Interviewer: How does a binder grip a surface where acidic side chains crowd around aromatic rings and exposed backbone? That is the problem at this site on a DUF930 domain-containing protein from Hyphomicrobiales.

The target sequence is: MIRPTEMLSGKTLADPRSRQARADLATFASDERMVQLCNLEAMDQIRRWRADFQPERVVPYATAEERVRGTTIAADGAAFRSRKNWYNLKFKCQLAQDGESVIGFEFLVGDPVAREKWDELGLPAVH

The starting minibinder, 63 residues long, is: MTEKEIRIAALDNFVKIMVRMGYPPKIIRKQALKEMKELFPDSFEENLEEIIELTDEFLKKHQ

Backbone model:
Amino acid sequence: MIRPTEMLSGKTLADPRSRQARADLATFASDERMVQLCNLEAMDQIRRWRADFQPERVVPYATAEERVRGTTIAADGAAFRSRKNWYNLKFKCQLAQDGESVIGFEFLVGDPVAREKWDELGLPAVH
Amino acid sequence: MTEKEIRIAALDNFVKIMVRMGYPPKIIRKQALKEMKELFPDSFEENLEEIIELTDEFLKKHQ
């Protein structure tokens, strides 16, 4: 597991270019909002970790349901989309007590998801 | 607005956003139930059939 010390999603959301994302998140119930914040942190951290990855979407429940416990989310069977491929992803995400910001994050990028499994796992073939 | 109008608007919005985010219909149906249960827990069971039907209508509308 890679365990960054700097959280990135707060800066991404504060950017004026993220106005639609902030508006969307504001309409979600708490659990979905927290999951989407963790997905954003995952994409930012993976992009920073290796420039070859350009993550554009995270599915936290591809091979296993994510687990939400208070403000901690564990996604042992997640996947992310990058450059027309899906990759296995595991992450653990800690949010602040109010559920509005990520304060801790760790992740592991796994092997590509076999293309024949994408439909079964709910992983779209297109953007 | 009545509670029903608020609930329907919230579901419409949720489906719209999830489609825009690229989620497939199978996932959106599942997540819409979780979302409506969290937002409207007291009336969720009473309105479950309506939520399922409207989710499918909104999927057609937004895809």

Designer: It meets the site with two helices and the loop between them. All the structures and binding effects here, however plausible, are computed rather than measured.

Interviewer: What comes of lysine in place of Leu39, on the binder's second helix?

Designer: Predicted affinity increases. Leucine rests against target Ala29; lysine keeps that contact and adds a hydrogen bond to the backbone of target Thr27. A long carbon chain with a polar tip seems to serve both purposes. This variant becomes the parent sequence, on which further edits are made.

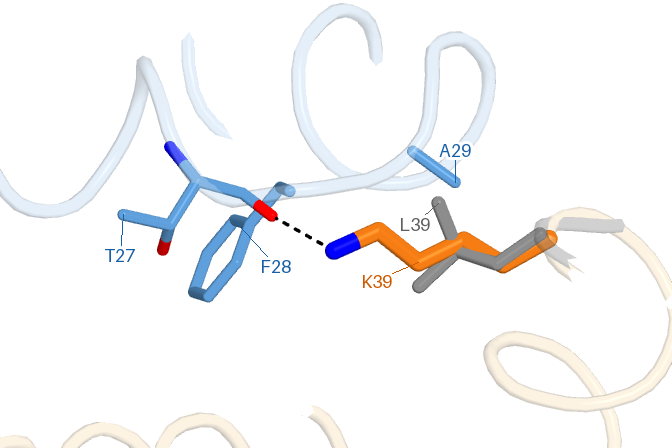
Lysine (orange) in place of binder Leu39 (gray), with target Thr27, Phe28 and Ala29 in blue. These views use one predicted model apiece and draw its polar contacts as dashes; the text follows the consensus of the predictions, so the two can differ.

Interviewer: And methionine in place of Tyr23, in the binder's loop?

Designer: Predicted affinity holds about level, so the parent sequence stays. Methionine gives up tyrosine's hydrogen bond to target Gln36 but still lies against target Arg57, suggesting that the bond is dispensable in this setting.

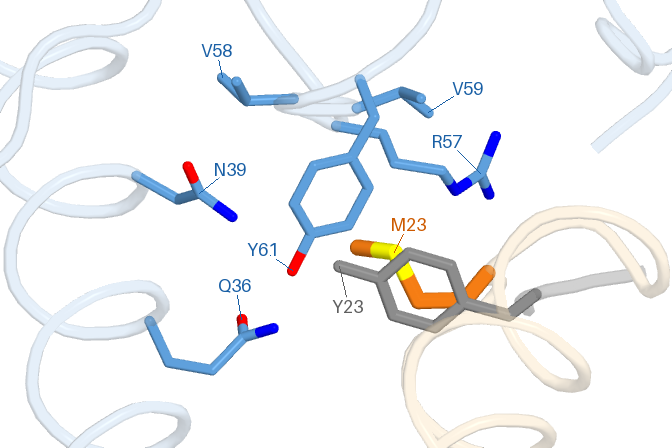
Methionine in place of binder Tyr23, near target Gln36, Arg57 and Tyr61.

Interviewer: What about phenylalanine in place of Met21, on the first helix, with asparagine in place of Glu38, on the second?

Designer: Predicted affinity decreases. Phenylalanine fits against target Leu25, Phe28 and Gln36, where methionine makes only glancing contact. Asparagine, however, loses glutamate's hydrogen bonds to the backbone of target Ser30 and Asp31. That loss may outweigh the added packing, though the two effects cannot be separated.

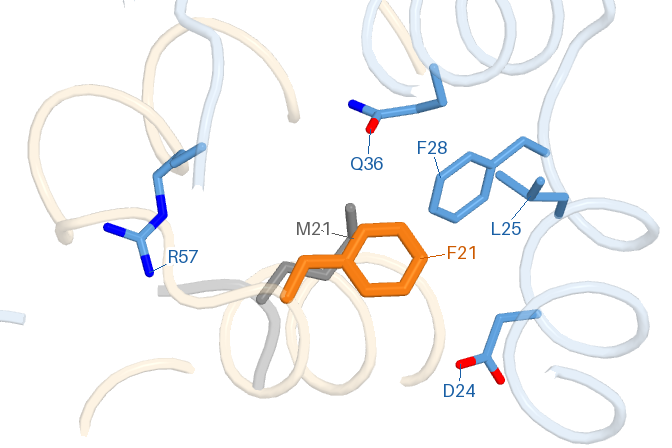
Phenylalanine in place of binder Met21, with target Leu25, Phe28 and Gln36.

Interviewer: Suppose the loop has lysine in place of Tyr23 and alanine in place of Pro24.

Designer: Predicted affinity decreases sharply. In the parent sequence, tyrosine contacts target Gln36 and Arg57, and proline meets target Pro124. The variant has no reliably modelled binding position, so new contacts cannot explain the result. Removing both an aromatic ring and a rigid proline might unsettle the loop.

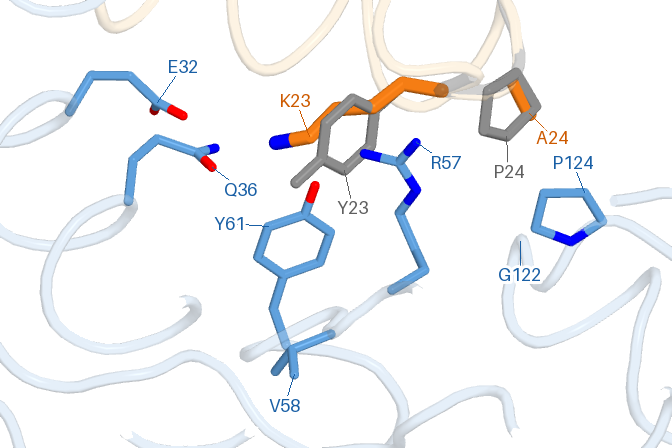
Lysine and alanine in place of binder Tyr23 and Pro24, overlaid on the parent's pose near target Gln36, Arg57 and Pro124.

Interviewer: How does the second helix take aspartate in place of Glu35 and phenylalanine in place of Glu38?

Designer: There is a large decrease in predicted affinity. Binder Glu35 normally lies against target Phe28 and hydrogen-bonds to the backbone of target Ala29, while Glu38 bonds to the backbone just beyond. The variant's placement is uncertain, but a shorter acid and a nonpolar ring could plausibly break both attachments.

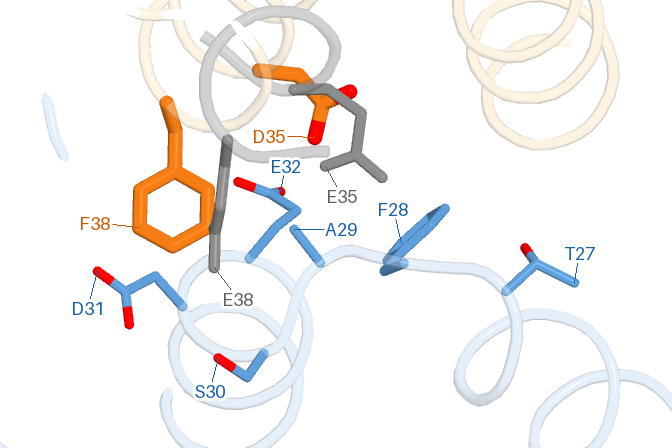
Aspartate and phenylalanine in place of binder Glu35 and Glu38, beside target Thr27 through Glu32.

Interviewer: What does isoleucine in place of Glu38 do alone?

Designer: It decreases predicted affinity. Isoleucine still touches target Ala29 and Asp31, and it removes a negative charge close to that aspartate. But its side chain cannot hydrogen-bond to the target backbone, and those bonds appear to be worth more than the relief from repulsion.

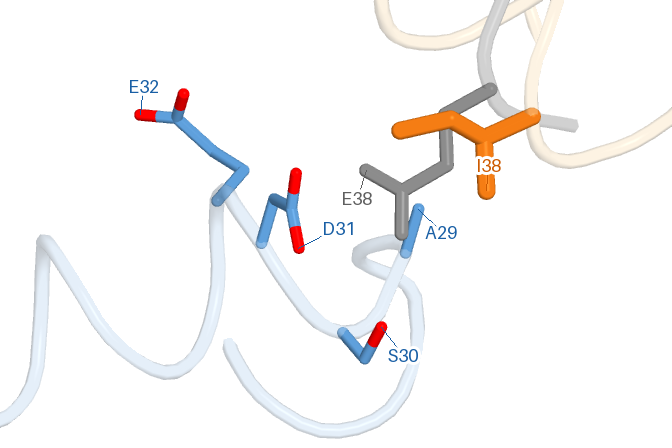
Isoleucine in place of binder Glu38, with target Ala29, Ser30 and Asp31.

Interviewer: And leucine in place of Glu38?

Designer: Again predicted affinity decreases. Leucine meets the same target residues as isoleucine and lacks the same hydrogen bonds. Packing shifts elsewhere, and binder Lys34 loses a salt bridge to target Glu65. With both shapes falling short, the likely problem is the missing polar group.

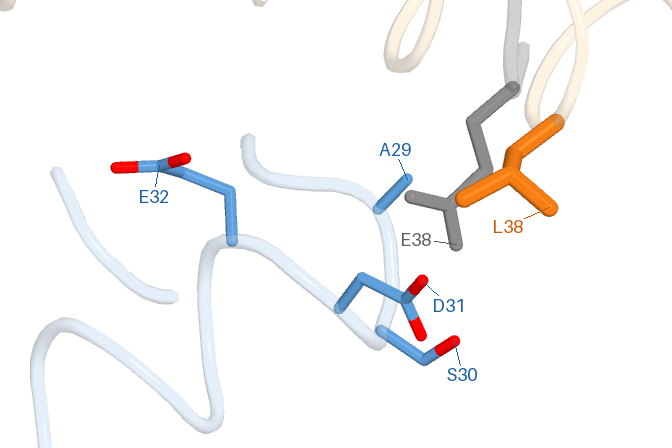
Leucine in place of binder Glu38, with target Ala29, Ser30 and Asp31.

Interviewer: What happens with asparagine in place of Ile27 and glutamine in place of Glu38, both on the second helix?

Designer: Predicted affinity increases, and both edits join Lys39 in the parent sequence. Asparagine keeps isoleucine's contact with target Tyr61 and adds a hydrogen bond to the backbone of target Gly122. Glutamine hydrogen-bonds to target Ser30 and Asp31, offering glutamate's reach without its repelling charge. Either edit, or both, could account for the gain.

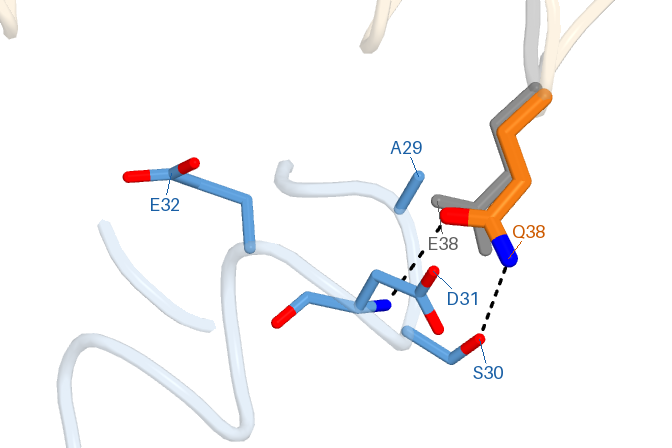
Glutamine in place of binder Glu38, with target Ala29, Ser30 and Asp31.

Interviewer: On that same helix, what of histidine in place of Lys26 with tyrosine in place of Glu35?

Designer: Predicted affinity decreases steeply. Lysine only grazes target Glu120, whereas glutamate sits against target Phe28 and bonds to the Ala29 backbone. That makes the bulky tyrosine the likelier cause, but the edits come together and there is no dependable model of the new contacts.

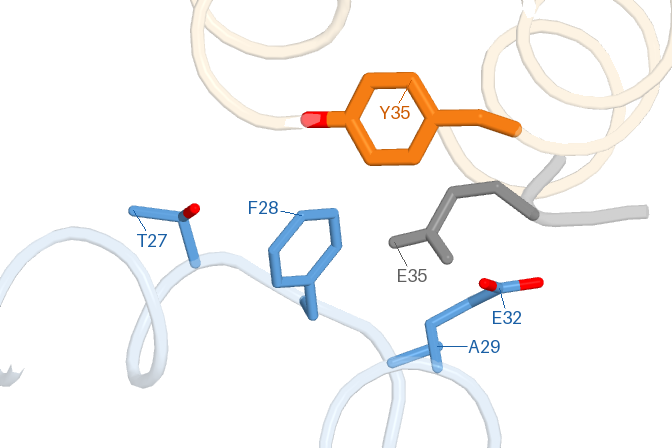
Tyrosine in place of binder Glu35, near target Thr27, Phe28 and Ala29.

Interviewer: And arginine in place of Gln31, also on the second helix?

Designer: Predicted affinity increases greatly. Glutamine hydrogen-bonds to target Glu32 and touches target Tyr61; arginine forms salt bridges with both Glu32 and Glu66 of the target. Its broad, positively charged end seems well suited to joining two acids. Among other shifts, binder Met18 gains packing against target Phe28 and Glu32, while binder Lys34 loses its salt bridge. Arg31 enters the parent sequence.

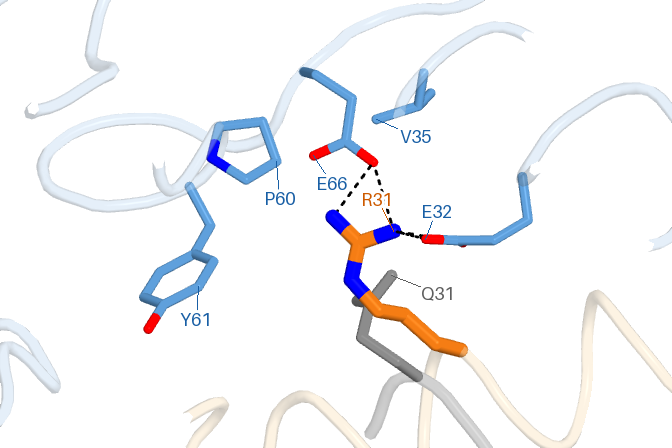
Arginine in place of binder Gln31, with target Glu32, Tyr61 and Glu66.

Interviewer: Next door, what does arginine in place of Lys30 do?

Designer: Predicted affinity is essentially unchanged, and lysine stays. Both side chains form a salt bridge with target Glu65. Arginine adds some packing against it, but the charge pairing is already supplied, which may be why little changes.

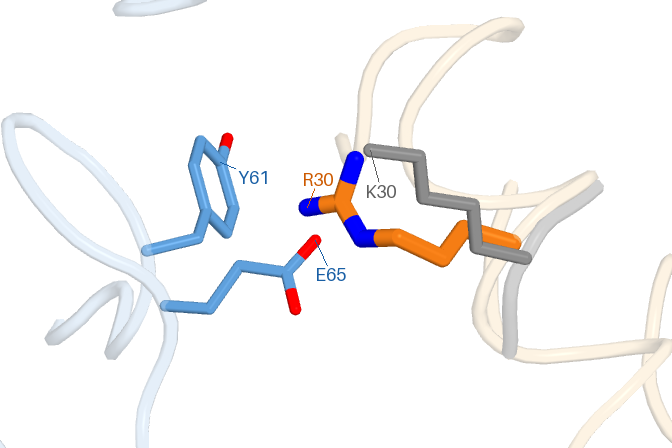
Arginine in place of binder Lys30, with target Tyr61 and Glu65.

Interviewer: Back in the loop, what about leucine in place of Gly22 and methionine in place of Tyr23?

Designer: The pair decreases predicted affinity severely. Glycine only brushes the target, while tyrosine now contacts target Gln36, Pro60 and Tyr61; the variant cannot be placed with confidence. Methionine alone is tolerated in an earlier parent sequence, so suspicion falls on replacing glycine, which permits turns that other residues resist. This variant does not isolate that effect.

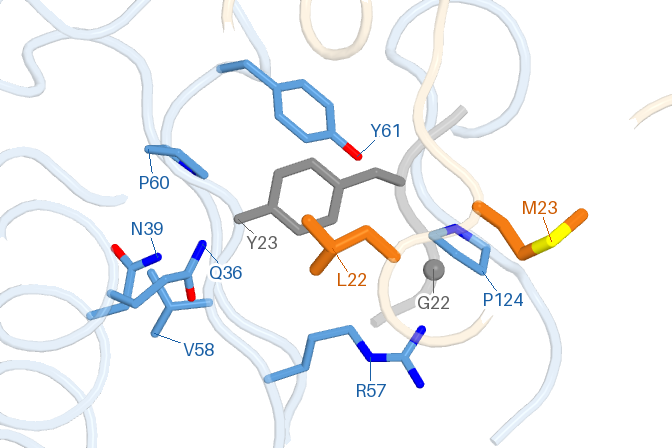
Leucine and methionine in place of binder Gly22 and Tyr23, overlaid on the parent's pose near target Gln36, Arg57 and Tyr61.

Interviewer: How does asparagine in place of Gln38 fare?

Designer: Predicted affinity decreases. Glutamine hydrogen-bonds to target Ser30 and Asp31, but asparagine scarcely reaches that stretch. It carries the same amide on a chain one carbon shorter, which points to length as a requirement here.

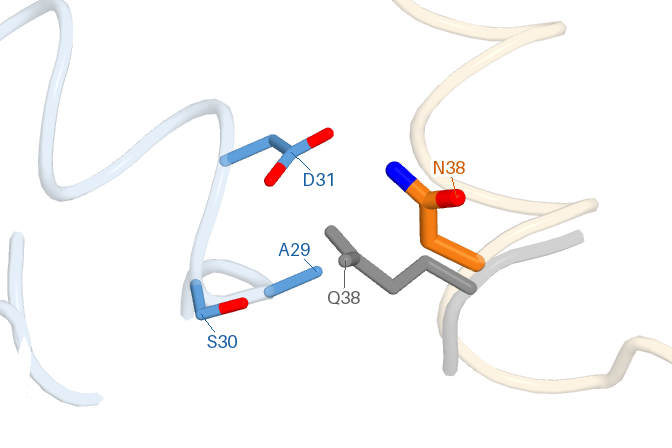
Asparagine in place of binder Gln38, with target Ala29, Ser30 and Asp31.

Interviewer: And leucine in place of Met21?

Designer: Predicted affinity hardly moves, so methionine remains. It rests against target Gln36 and bonds through its own backbone to target Arg57, whereas leucine only skims both. Those contacts seem to contribute little.

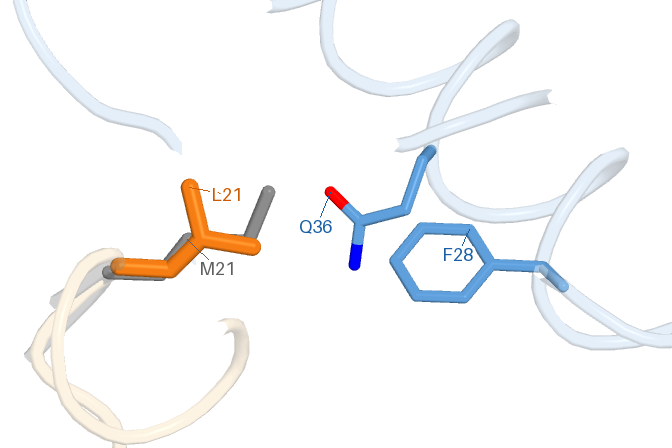
Leucine in place of binder Met21, with target Phe28 and Gln36.

Interviewer: What follows from serine in place of Tyr23 and tyrosine in place of Gln38?

Designer: A large decrease in predicted affinity. Serine makes no lasting contact where the ring meets target Gln36, Pro60 and Tyr61, and binder Pro24 and Asn27 also come away from Tyr61. The new tyrosine touches target Ala29 but lacks glutamine's hydrogen bonds. Two separate patches lose contacts, so neither edit can take all the blame.

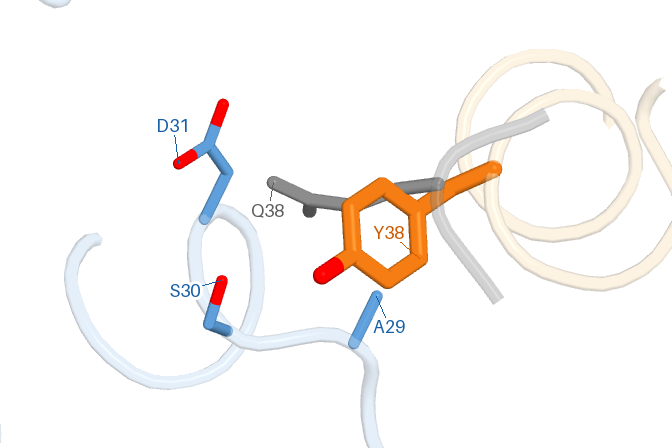
Tyrosine in place of binder Gln38, with target Ala29, Ser30 and Asp31.

Interviewer: Consider glutamine in place of Met18, on the first helix, together with glutamine in place of Glu35.

Designer: Here predicted affinity decreases. Binder position 18 trades packing against target Phe28 and Glu32 for a hydrogen bond to Glu32. Binder Gln35 keeps glutamate's contacts and adds a bond to the backbone of target Thr27, while binder Asn13 and Gln38 each lose a hydrogen bond. Lost nonpolar packing is one plausible cause, though neither edit is tested alone.

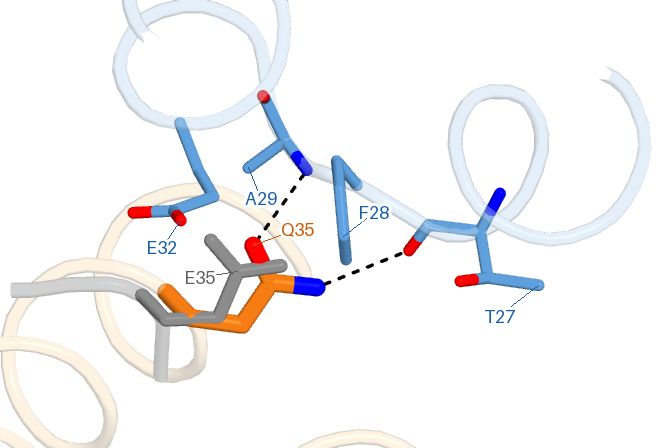
Glutamine in place of binder Glu35, with target Thr27, Phe28 and Ala29.

Interviewer: What about glutamate in place of Arg20, on the first helix?

Designer: Predicted affinity stays about the same, and the parent sequence keeps arginine. A salt bridge with target Asp24 gives way to two neighbouring negative charges, which would ordinarily carry a cost. The contacts do not explain this tolerance.

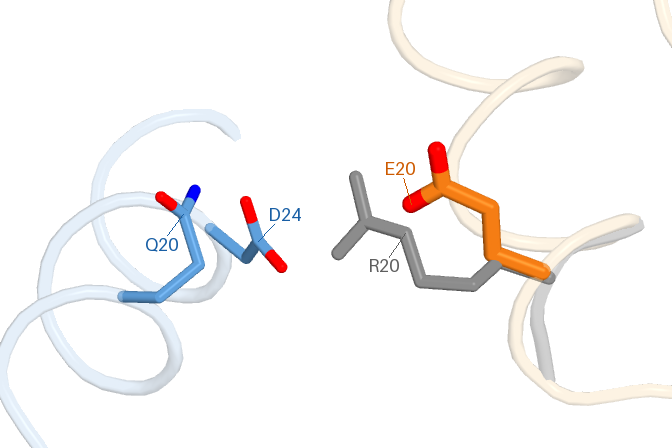
Glutamate in place of binder Arg20, with target Gln20 and Asp24.

Interviewer: Which design comes out best overall?

Designer: The one carrying Asn27, Arg31, Gln38 and Lys39, whose predicted affinity is far above that of the starting design.

Its sequence is: MTEKEIRIAALDNFVKIMVRMGYPPKNIRKRALKEMKQKFPDSFEENLEEIIELTDEFLKKHQ

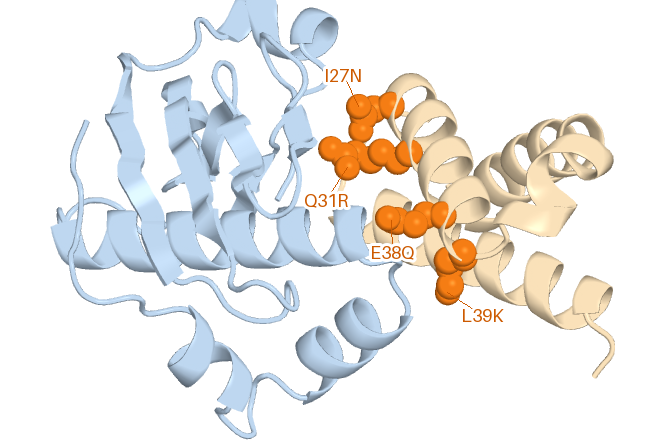
The whole final complex, with the target pale blue, the binder pale orange and the side chains that differ from the start as orange spheres.

Interviewer: So what does this target want from a binder?

Designer: The predictions favor arginine at binder position 31, pairing with target Glu32 and Glu66. Along the target stretch from Thr27 to Asp31, they favor long polar side chains that reach the backbone: the binder's Lys39, Gln38 and Glu35, although Glu35 is only ever edited alongside another residue.

In the model, binder Phe14, Ile17 and Met18 give target Phe28 a nonpolar cover, while binder Tyr23, Pro24 and Asn27 gather against target Tyr61. Binder positions 20, 21 and 30 each tolerate the single edit tried there.

The predictions argue against short or nonpolar side chains at binder position 38 and, on the evidence of paired edits, against remodelling the loop from Gly22 to Tyr23 and Pro24 or putting a shorter or aromatic residue at position 35.